Client: A histidine sits on an exposed strand of my target, a bacterial lipoyl-binding domain-containing protein, and my 75-residue minibinder is modelled right against it.

The target sequence is: MSDPIEILSVEEDVLVLSFDKRLLAQIGDIEDLDFPEEGDEISQGDEIVTIFGSDDDLVIHAPISGLILEVNEAFPQEVAKGKTWLFKIEANEPEDLFKFEED

The starting binder is: GPPLPRFYPPPFKKHEKGIVSMYVKAADFDSVEEAVEEYYREAKKNYPDYDVTISAVYDPKFDLIYLKIHMEKKQ

Modelled complex:
């Protein structure tokens, strides 16, 4: 449990948070999600998503300040099949995205 | 020490246990160990009835510390 399971990437000035099946190994089957609303403004460090699993719950805090552009309501059905995005944030400060560019 | 980013472990709905993950700026701390100690202290202060275990990974690409905070209510 030492490596991050959150997968951060940048797509055209938008931060994308994704997971793959390692999430399911950590929390079990996904039973529910508390999605933020699209259009919500968030500050770095705010709680933004809770994923309720059969074995554990996972609380995710915002990696940057910004606006929730999109949430992926199909995430619970798709993440077992491969890397799947969960939400996208438009950064308040574009320089925050430079930290996540170019893996 | 430096100001901590806000830490809000919500009540875990189902298991009285769970995981809180966050990225924090490495520049705000003298070391990864200091970051762990400060978040452990904060977690125990606010949630004294929980057992807390923190793992941390430094990401030099982004100069961030990834914290994974495991919390389980004592029985």
């Amino acid at each position: 449990m030492s490596d991050p399971i959150e997968i951060l990437s940048v797509e055209e000035d938008v931060l994308v948070l994704s997971f793959d099946k390692r999430l399911l190994a950590q929390i079990g089957d996904i039973e529910d999600l508390d999605f933020p609303e699209e259009g919500d403004e968030i500050s770095q460090g705010d709680e933004i998503v809770t994923i309720f699993g059969s074995d554990d719950d996972l609380v995710i805090h915002a990696p940057i300040s910004g606006l929730i552009l999109e949430v992926n309501e199909a995430f619970p059905q798709e993440v077992a099949k491969g890397k799947t995005w969960l939400f996208k944030i438009e950064a308040n400060e574009p320089e925050d995205l430079f930290k996540f560019e170019e893996d | 020490g430096p100001p901590l980013p806000r830490f809000y472990p919500p009540p875990f709905k189902k298991h009285e246990k769970g995981i809180v993950s966050m990225y924090v700026k490495a520049a705000d701390f003298d070391s990864v160990e200091e970051a762990v100690e400060e978040y452990y202290r904060e977690a125990k202060k606010n949630y004294p009835d929980y057992d807390v275990t923190i793992s941390a990974v430094y990401d030099p690409k982004f100069d961030l510390i990834y914290l994974k905070i495991h919390m389980e209510k004592k029985q």

Consultant: That is the target's His61. The binder's first strand pairs with the target's backbone there, Ile19 with Asp57 and Val59, and Ser21 with Val59 and His61. Every structure and outcome here is a computed prediction, untested by experiment. Each variant is built on and compared with the reference, the best design so far. Changed residues always belong to the binder, and the partners they touch to the target.

Client: Take Y23W/K44L. Tyr23, on the first strand, rests on Leu8, while Lys44, in the helix, has no lasting contact. Can this variant out-bind the start?

Consultant: Yes, it is predicted to by a wide margin, and it becomes the reference. Trp23 covers Pro4, Glu6, Leu8 and Pro63, hydrogen-bonds to Glu6, and bonds to Gln44 through its backbone. The larger ring probably fills this patch better, though the paired changes leave the credit uncertain.

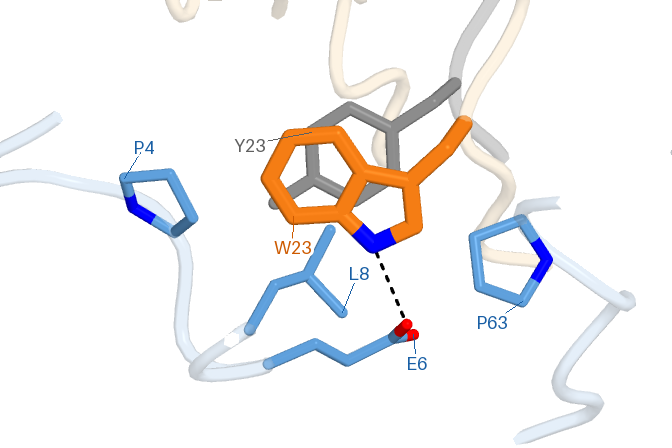
Y23W beside target Pro4, Glu6, Leu8 and Pro63, with the old side chain gray, the new one orange and target residues blue. Here and below, any dashes link polar atoms that lie close in one sampled model; some don't hold up in repeat predictions, and the text doesn't count them.

Client: In G18Y/S21R, Gly18 grazes Asp56 and Asp57, and Ser21 bonds to Glu6 besides pairing with the strand. Does binding improve?

Consultant: No, predicted binding declines sharply. The variant cannot be placed reliably, so its contacts are unknown. One or both bulky side chains may obstruct strand pairing.

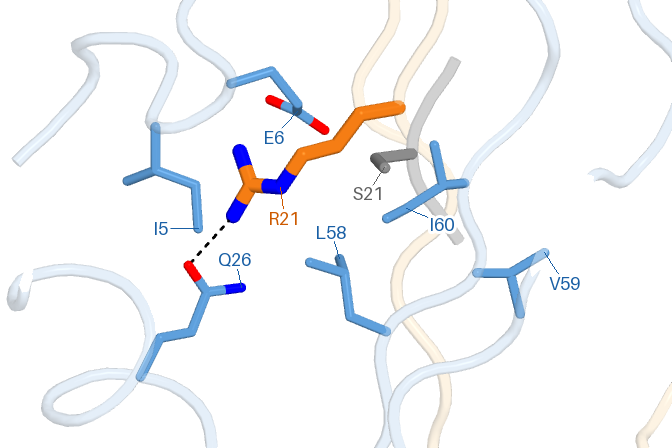
S21R with target Ile5, Glu6, Gln26, Leu58, Val59 and Ile60.

Client: Consider P10T/P11K/I19K/V57E. Pro10 has no steady partner, Pro11 touches Thr50 and Phe52, Ile19 lies against Gln26 and Leu58, and Val57 meets Pro4. Does the modelled complex tighten or loosen?

Consultant: It loosens greatly. Lys19 keeps the backbone pairing and forms a salt bridge with Asp56, but Lys11 and Glu57 only skim the target, and Thr10 stays free. Trading nonpolar packing for charges probably costs more than the bridge returns.

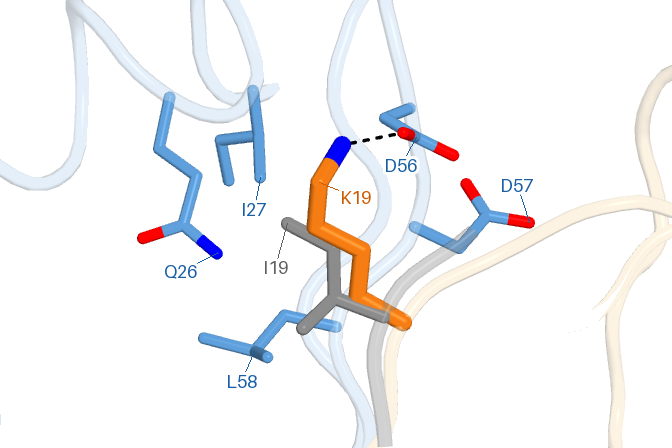
I19K with target Gln26, Ile27, Asp56, Asp57 and Leu58.

Client: P5V replaces a loop proline that touches Gly45. Is the effect on affinity positive, negative or null?

Consultant: Null, as predicted. Val5 makes no lasting contact, which suggests the proline's contribution is small.

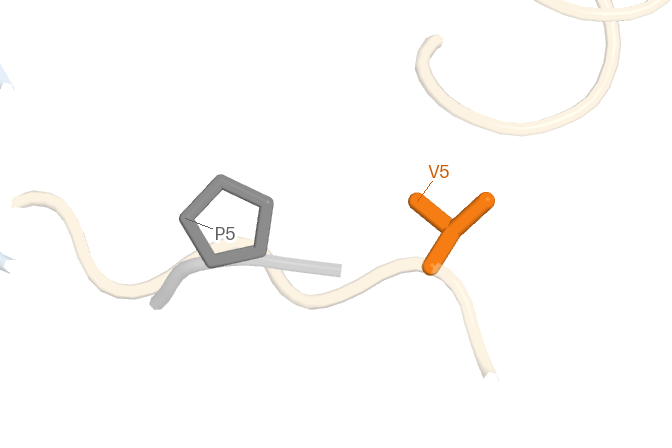
P5V, with the old binder laid onto the new pose and no target residue close enough to draw.

Client: Rate K13H/K17R/K25F/F62P for affinity. Lys13 touches Phe52, Lys17 touches Asp56, Lys25 brushes Gln44, and Phe62 sits against Leu8, Val10, Leu15 and Phe100.

Consultant: Most likely null, in the model. His13 adds contact with Asp57, Arg17 forms a salt bridge with Asp56, Phe25 leans on Gln44, and Pro62 meets Lys99 and Phe100. These gains may offset the lost aromatic packing at position 62.

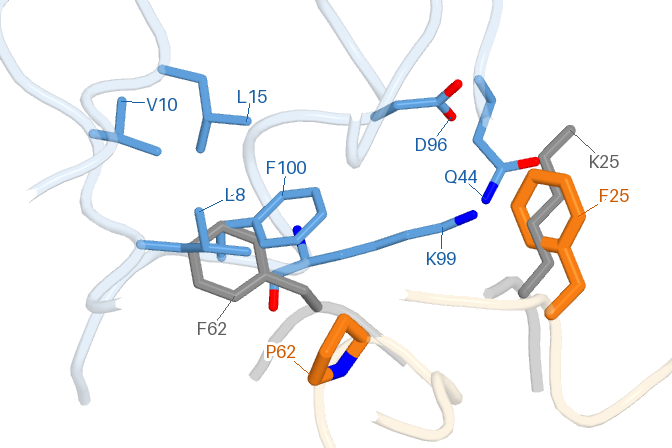
F62P and K25F with target Leu8, Val10, Leu15, Gln44, Lys99 and Phe100.

Client: L64R/Y66R alters the third strand, where Leu64 grazes Leu8 and Pro63, and Tyr66 lies on Pro4 and Glu6. Where does it land relative to the reference?

Consultant: Far below it, with no dependable predicted arrangement. The target surface here is largely nonpolar and probably accommodates arginines poorly, despite its nearby Glu6.

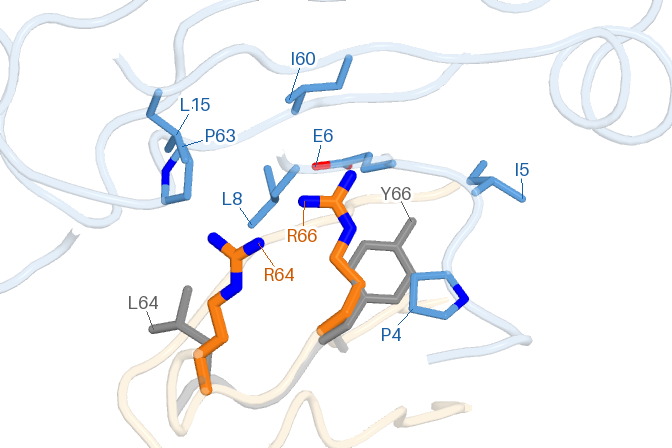
L64R/Y66R laid onto the earlier design's pose, with target Pro4, Ile5, Glu6, Leu8 and Pro63.

Client: His15, in a loop, rests against Asp55 and Asp56. Can H15N out-bind the reference?

Consultant: No, the prediction is a tie. Asn15 has no steady partner, so the histidine's contacts with this acidic loop appear dispensable.

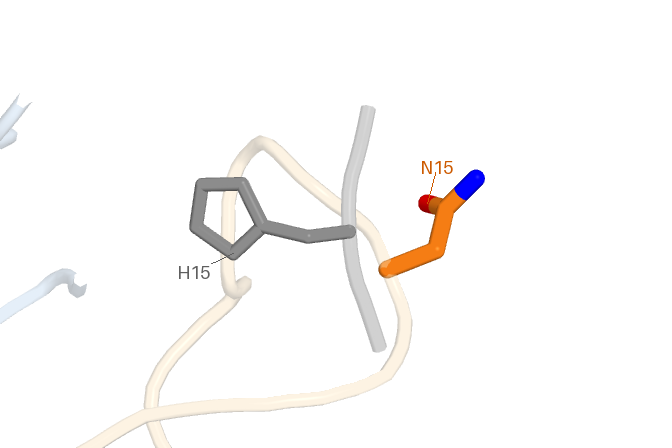
H15N, with the old binder laid onto the new pose and no target residue within drawing distance.

Client: In G18F/I19A/D63S/L64M, Gly18 and Leu64 make only glancing contacts, Asp63 makes no steady one, and Ile19 touches Gln26 and Leu58. Does binding improve?

Consultant: No, computed binding is on a par. Ala19 loses the side-chain packing but keeps the strand pairing, the Phe18 backbone bonds to Asp56, Met64 reaches Lys99 and Phe100, and Ser63 stays free. Since position 18 tolerates a ring here, S21R becomes the likelier cause of the G18Y/S21R decline.

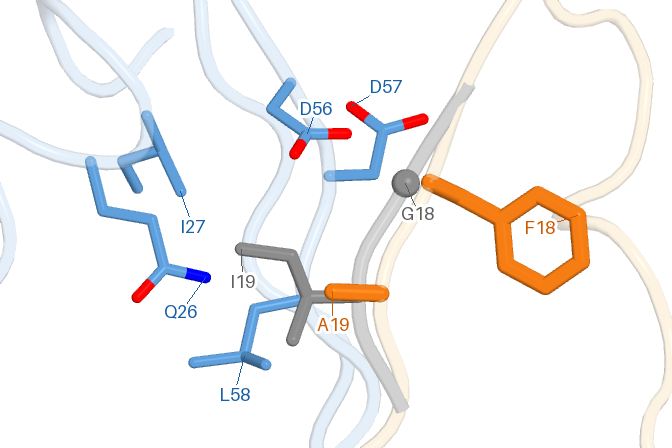
I19A and G18F with target Gln26, Ile27, Asp56, Asp57 and Leu58.

Client: Y66F removes the hydroxyl from the ring lying on Pro4 and Glu6. Does that tighten or loosen the complex?

Consultant: It tightens the modelled complex, and this variant becomes the reference. Phe66 keeps those partners and adds Ile5. The tyrosine bonds to Glu6 in some models, but a fully nonpolar ring may settle better, with no hydroxyl to strip of water.

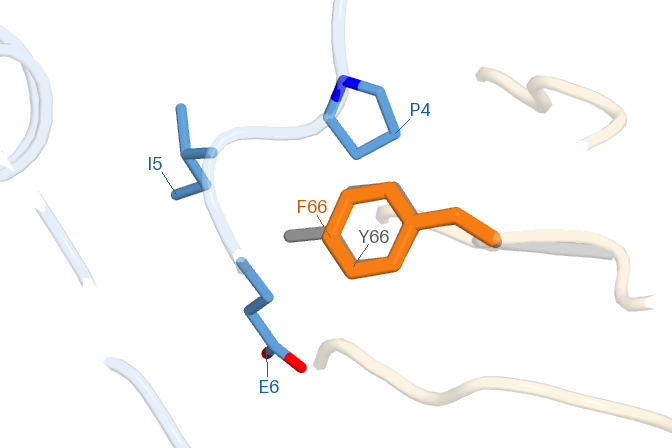
Y66F with target Pro4, Ile5 and Glu6.

Client: Ser55, on the second strand, has no lasting contact. Is the effect of S55E positive, negative or null?

Consultant: Null for predicted affinity. Glu55 touches Met1, but a charged side chain against a terminal methionine probably offers little.

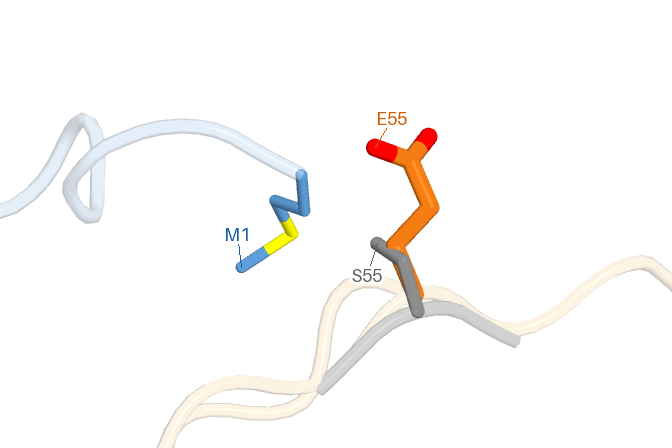
S55E with target Met1.

Client: Trp23 spans Pro4, Glu6, Leu8 and Pro63, with hydrogen bonds to Glu6 and Gln44. How do you rate W23Y?

Consultant: Strongly negative for expected affinity. Tyr23 retains only Pro63, and binder Ser21 loses a bond to the target's Val59 backbone. Because Leu44 stays in the binder, this isolates the tryptophan's value, which plausibly comes from its broad ring and its NH donor.

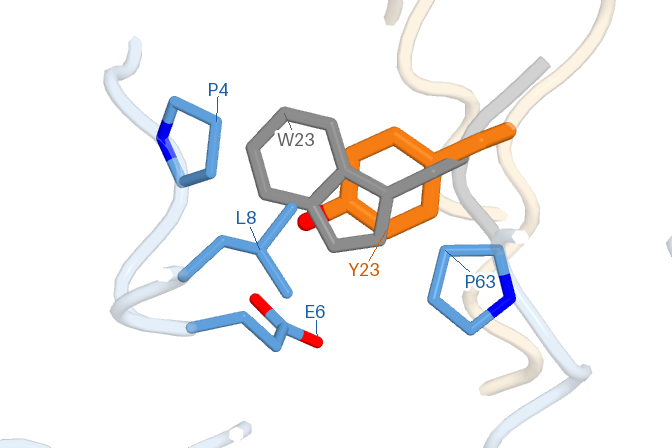
W23Y with target Pro4, Glu6, Leu8 and Pro63.

Client: Tyr8, in a loop, just brushes Glu47 and His61. Where does Y8V land?

Consultant: On par with the reference, by prediction. Val8 only grazes Glu47, so the ring seems to supply little.

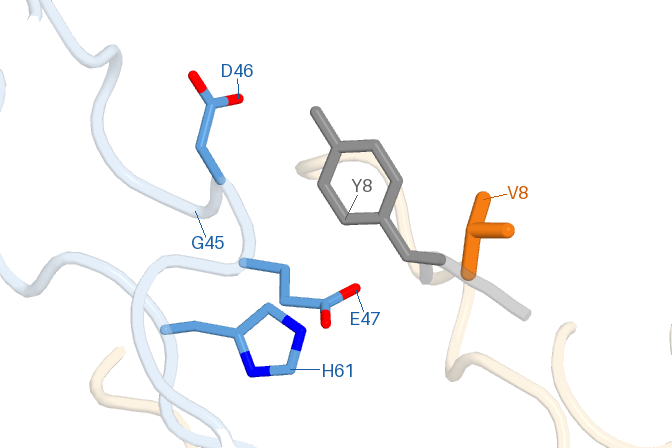
Y8V with target Gly45, Asp46, Glu47 and His61.

Client: Lys68, on the third strand, hydrogen-bonds to Gln26. Can K68F out-bind the reference?

Consultant: Yes, in the model it can, and it is the new reference. Phe68 nestles against Met1, Ile5 and Gln26, and binder Phe66 now reaches Met1 too. Covering this nonpolar patch is apparently worth more than the lysine's hydrogen bond.

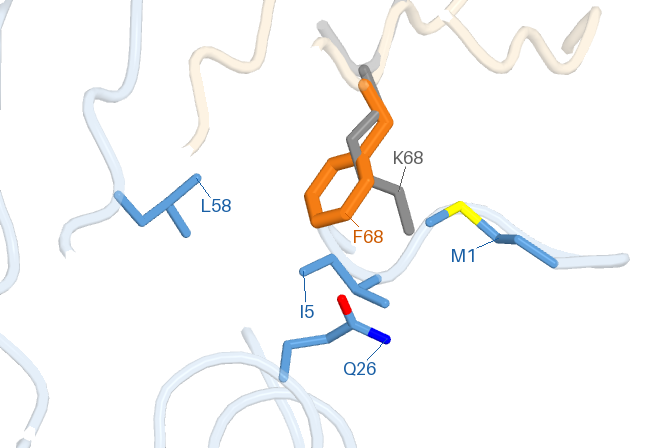
K68F with target Met1, Ile5, Gln26 and Leu58.

Client: Val20, on the first strand, scarcely reaches Val59 and His61. Does V20F improve binding?

Consultant: No, predicted binding is about the same. Phe20 lies against both, but binder Lys17 loses its hydrogen bond to Asp55 and its salt bridge with Asp56, so gain and loss may cancel.

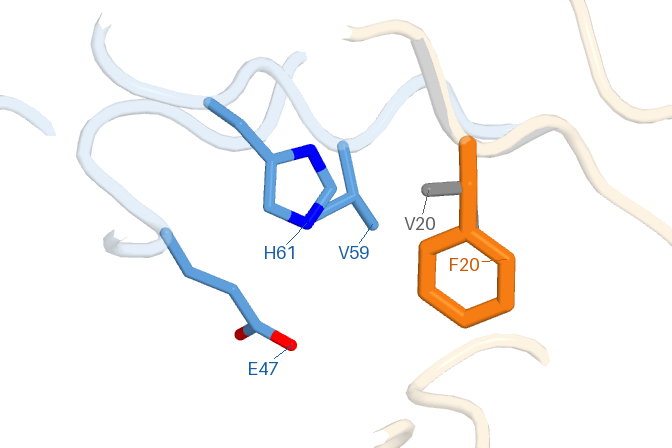
V20F with target Glu47, Val59 and His61.

Client: In P3N/K13R/V20F/F62R, Pro3 and Lys13 currently lack steady partners, Val20 grazes Val59 and His61, and Phe62 touches Leu8, Val10 and Leu15. Tighter or looser?

Consultant: The modelled complex tightens, and all four changes enter the reference. Arg13 forms a salt bridge with Asp32, lies on Phe52 and bonds to Asp57 through its backbone. Arg62 bonds to the Leu8 backbone and rests along Leu8, Lys99 and Phe100. Phe20 covers Val59 and His61, while Asn3 stays free. V20F alone ties, so the arginines, able both to pack and to bond, are plausible contributors, but neither is isolated.

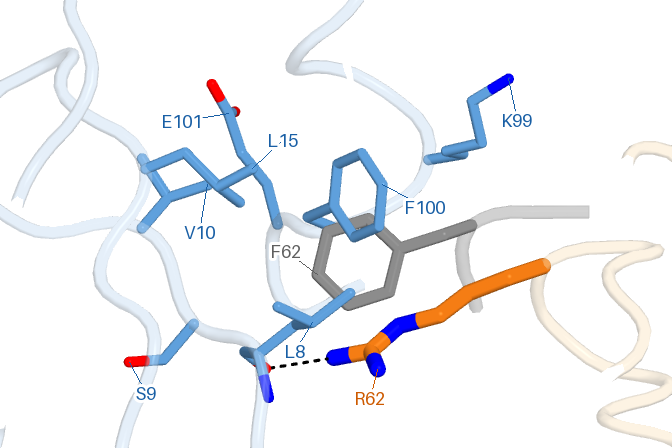
F62R with target Leu8, Val10, Leu15, Lys99 and Phe100.

Client: W23R replaces the ring covering Pro4, Glu6, Leu8 and Pro63. Is the effect positive, negative or null?

Consultant: Negative, with a large drop in predicted affinity. Arg23 forms a salt bridge with Glu6, bonds to the His61 backbone and keeps Pro63, but leaves Pro4 and Leu8. Binder Phe66 and Phe68 also lose Met1. Charge pairing seems unable to replace the ring's nonpolar coverage.

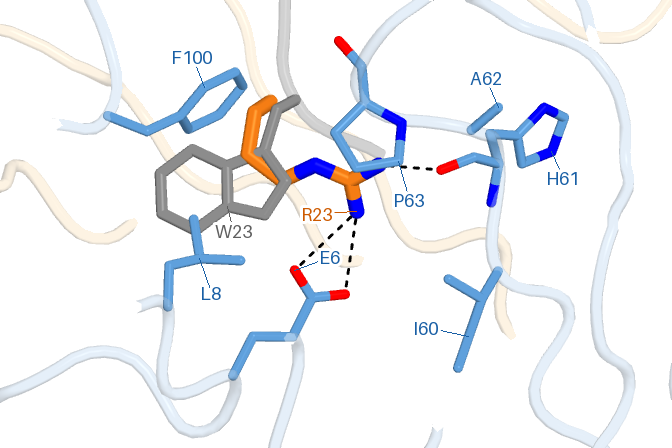
W23R with target Glu6, Leu8, His61 and Pro63.

Client: Rate Y8H/K14I. Tyr8 now has no lasting contact, and Lys14 skims Glu31, Gly53, Ser54 and Asp57.

Consultant: Null, most likely, for computed affinity. His8 hydrogen-bonds to Glu47, and Ile14 brushes Glu31. A bond from an exposed loop may gain little over bonding to water.

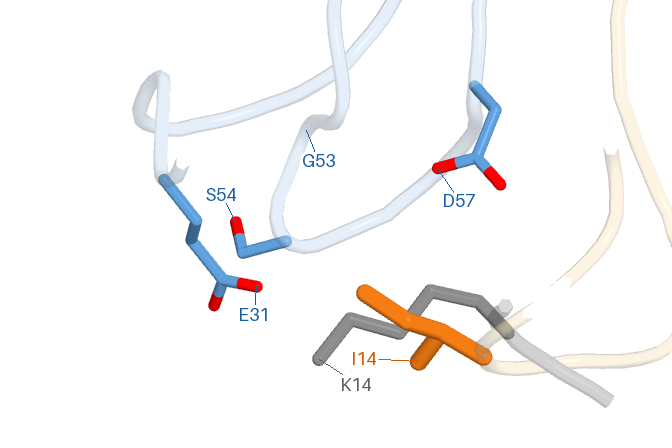
K14I with target Glu31, Gly53, Ser54 and Asp57.

Client: Met22, on the first strand, lies against His61. Where does M22N land?

Consultant: Far below the reference in the predictions. Asn22 still touches His61, so that contact alone does not explain it. Next door, binder Trp23 loses its bond to Gln44 and trades its Glu6 bond for one to that residue's backbone. A short polar side chain may unsettle the tryptophan's seating.

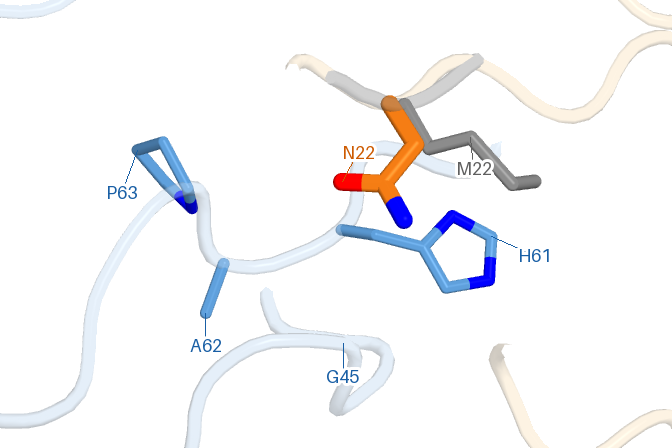
M22N with target Gly45, His61, Ala62 and Pro63.

Client: Phe20 covers Val59 and His61. Can F20R out-bind the reference?

Consultant: No, it is predicted to tie. Arg20 gives up Val59, forms a salt bridge with Glu47, and both touches and hydrogen-bonds to His61. With valine, phenylalanine and arginine faring alike, this position looks permissive.

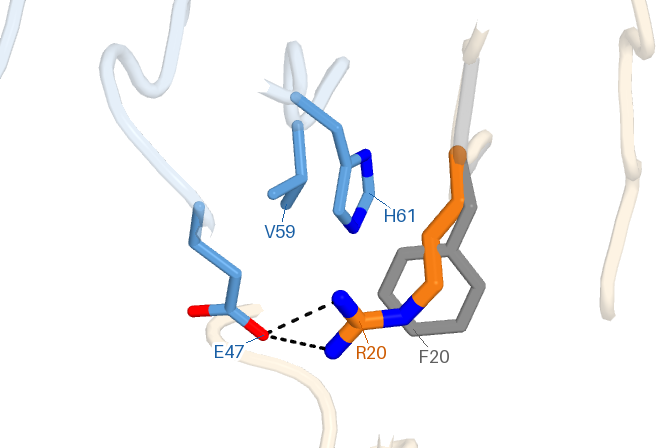
F20R with target Glu47, Val59 and His61.

Client: Which design is best overall?

Consultant: The one carrying P3N/K13R/V20F/Y23W/K44L/F62R/Y66F/K68F. It is predicted to bind far better than the start, with a confidently modelled interface.

Its sequence is: GPNLPRFYPPPFRKHEKGIFSMWVKAADFDSVEEAVEEYYREALKNYPDYDVTISAVYDPKRDLIFLFIHMEKKQ

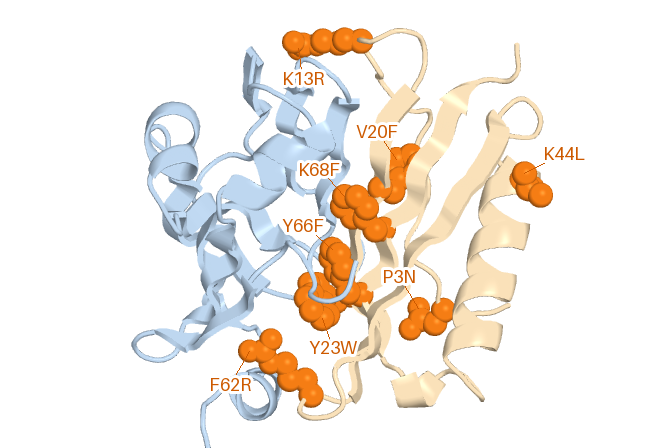
The whole final complex, with the target pale blue, the binder pale orange and side chains that differ from the start as orange spheres.

Client: What does this target want from a binder?

Consultant: The predictions favor a first strand that pairs, through binder positions 19 and 21, with the target's Asp57, Val59 and His61. Along that strand they favor keeping the small serine at 21, methionine over asparagine at 22, and above all tryptophan at 23, spread over the target's Pro4, Glu6, Leu8 and Pro63. On the third strand, they favor phenylalanines at 66 and 68 to cover the target's Met1, Pro4 and Ile5.

Arginines at binder loop positions 13 and 62 suit the rim, though their separate worth is unknown, and positions 5, 8, 15, 20 and 55 tolerate the substitutions tried. The models argue against tyrosine or arginine at 23 and, less certainly because the changes come in groups, against charges at 19, 21, 57, 64 and 66. Acidic as this target is, the predictions favor keeping its nonpolar patches covered over gaining a salt bridge at their expense.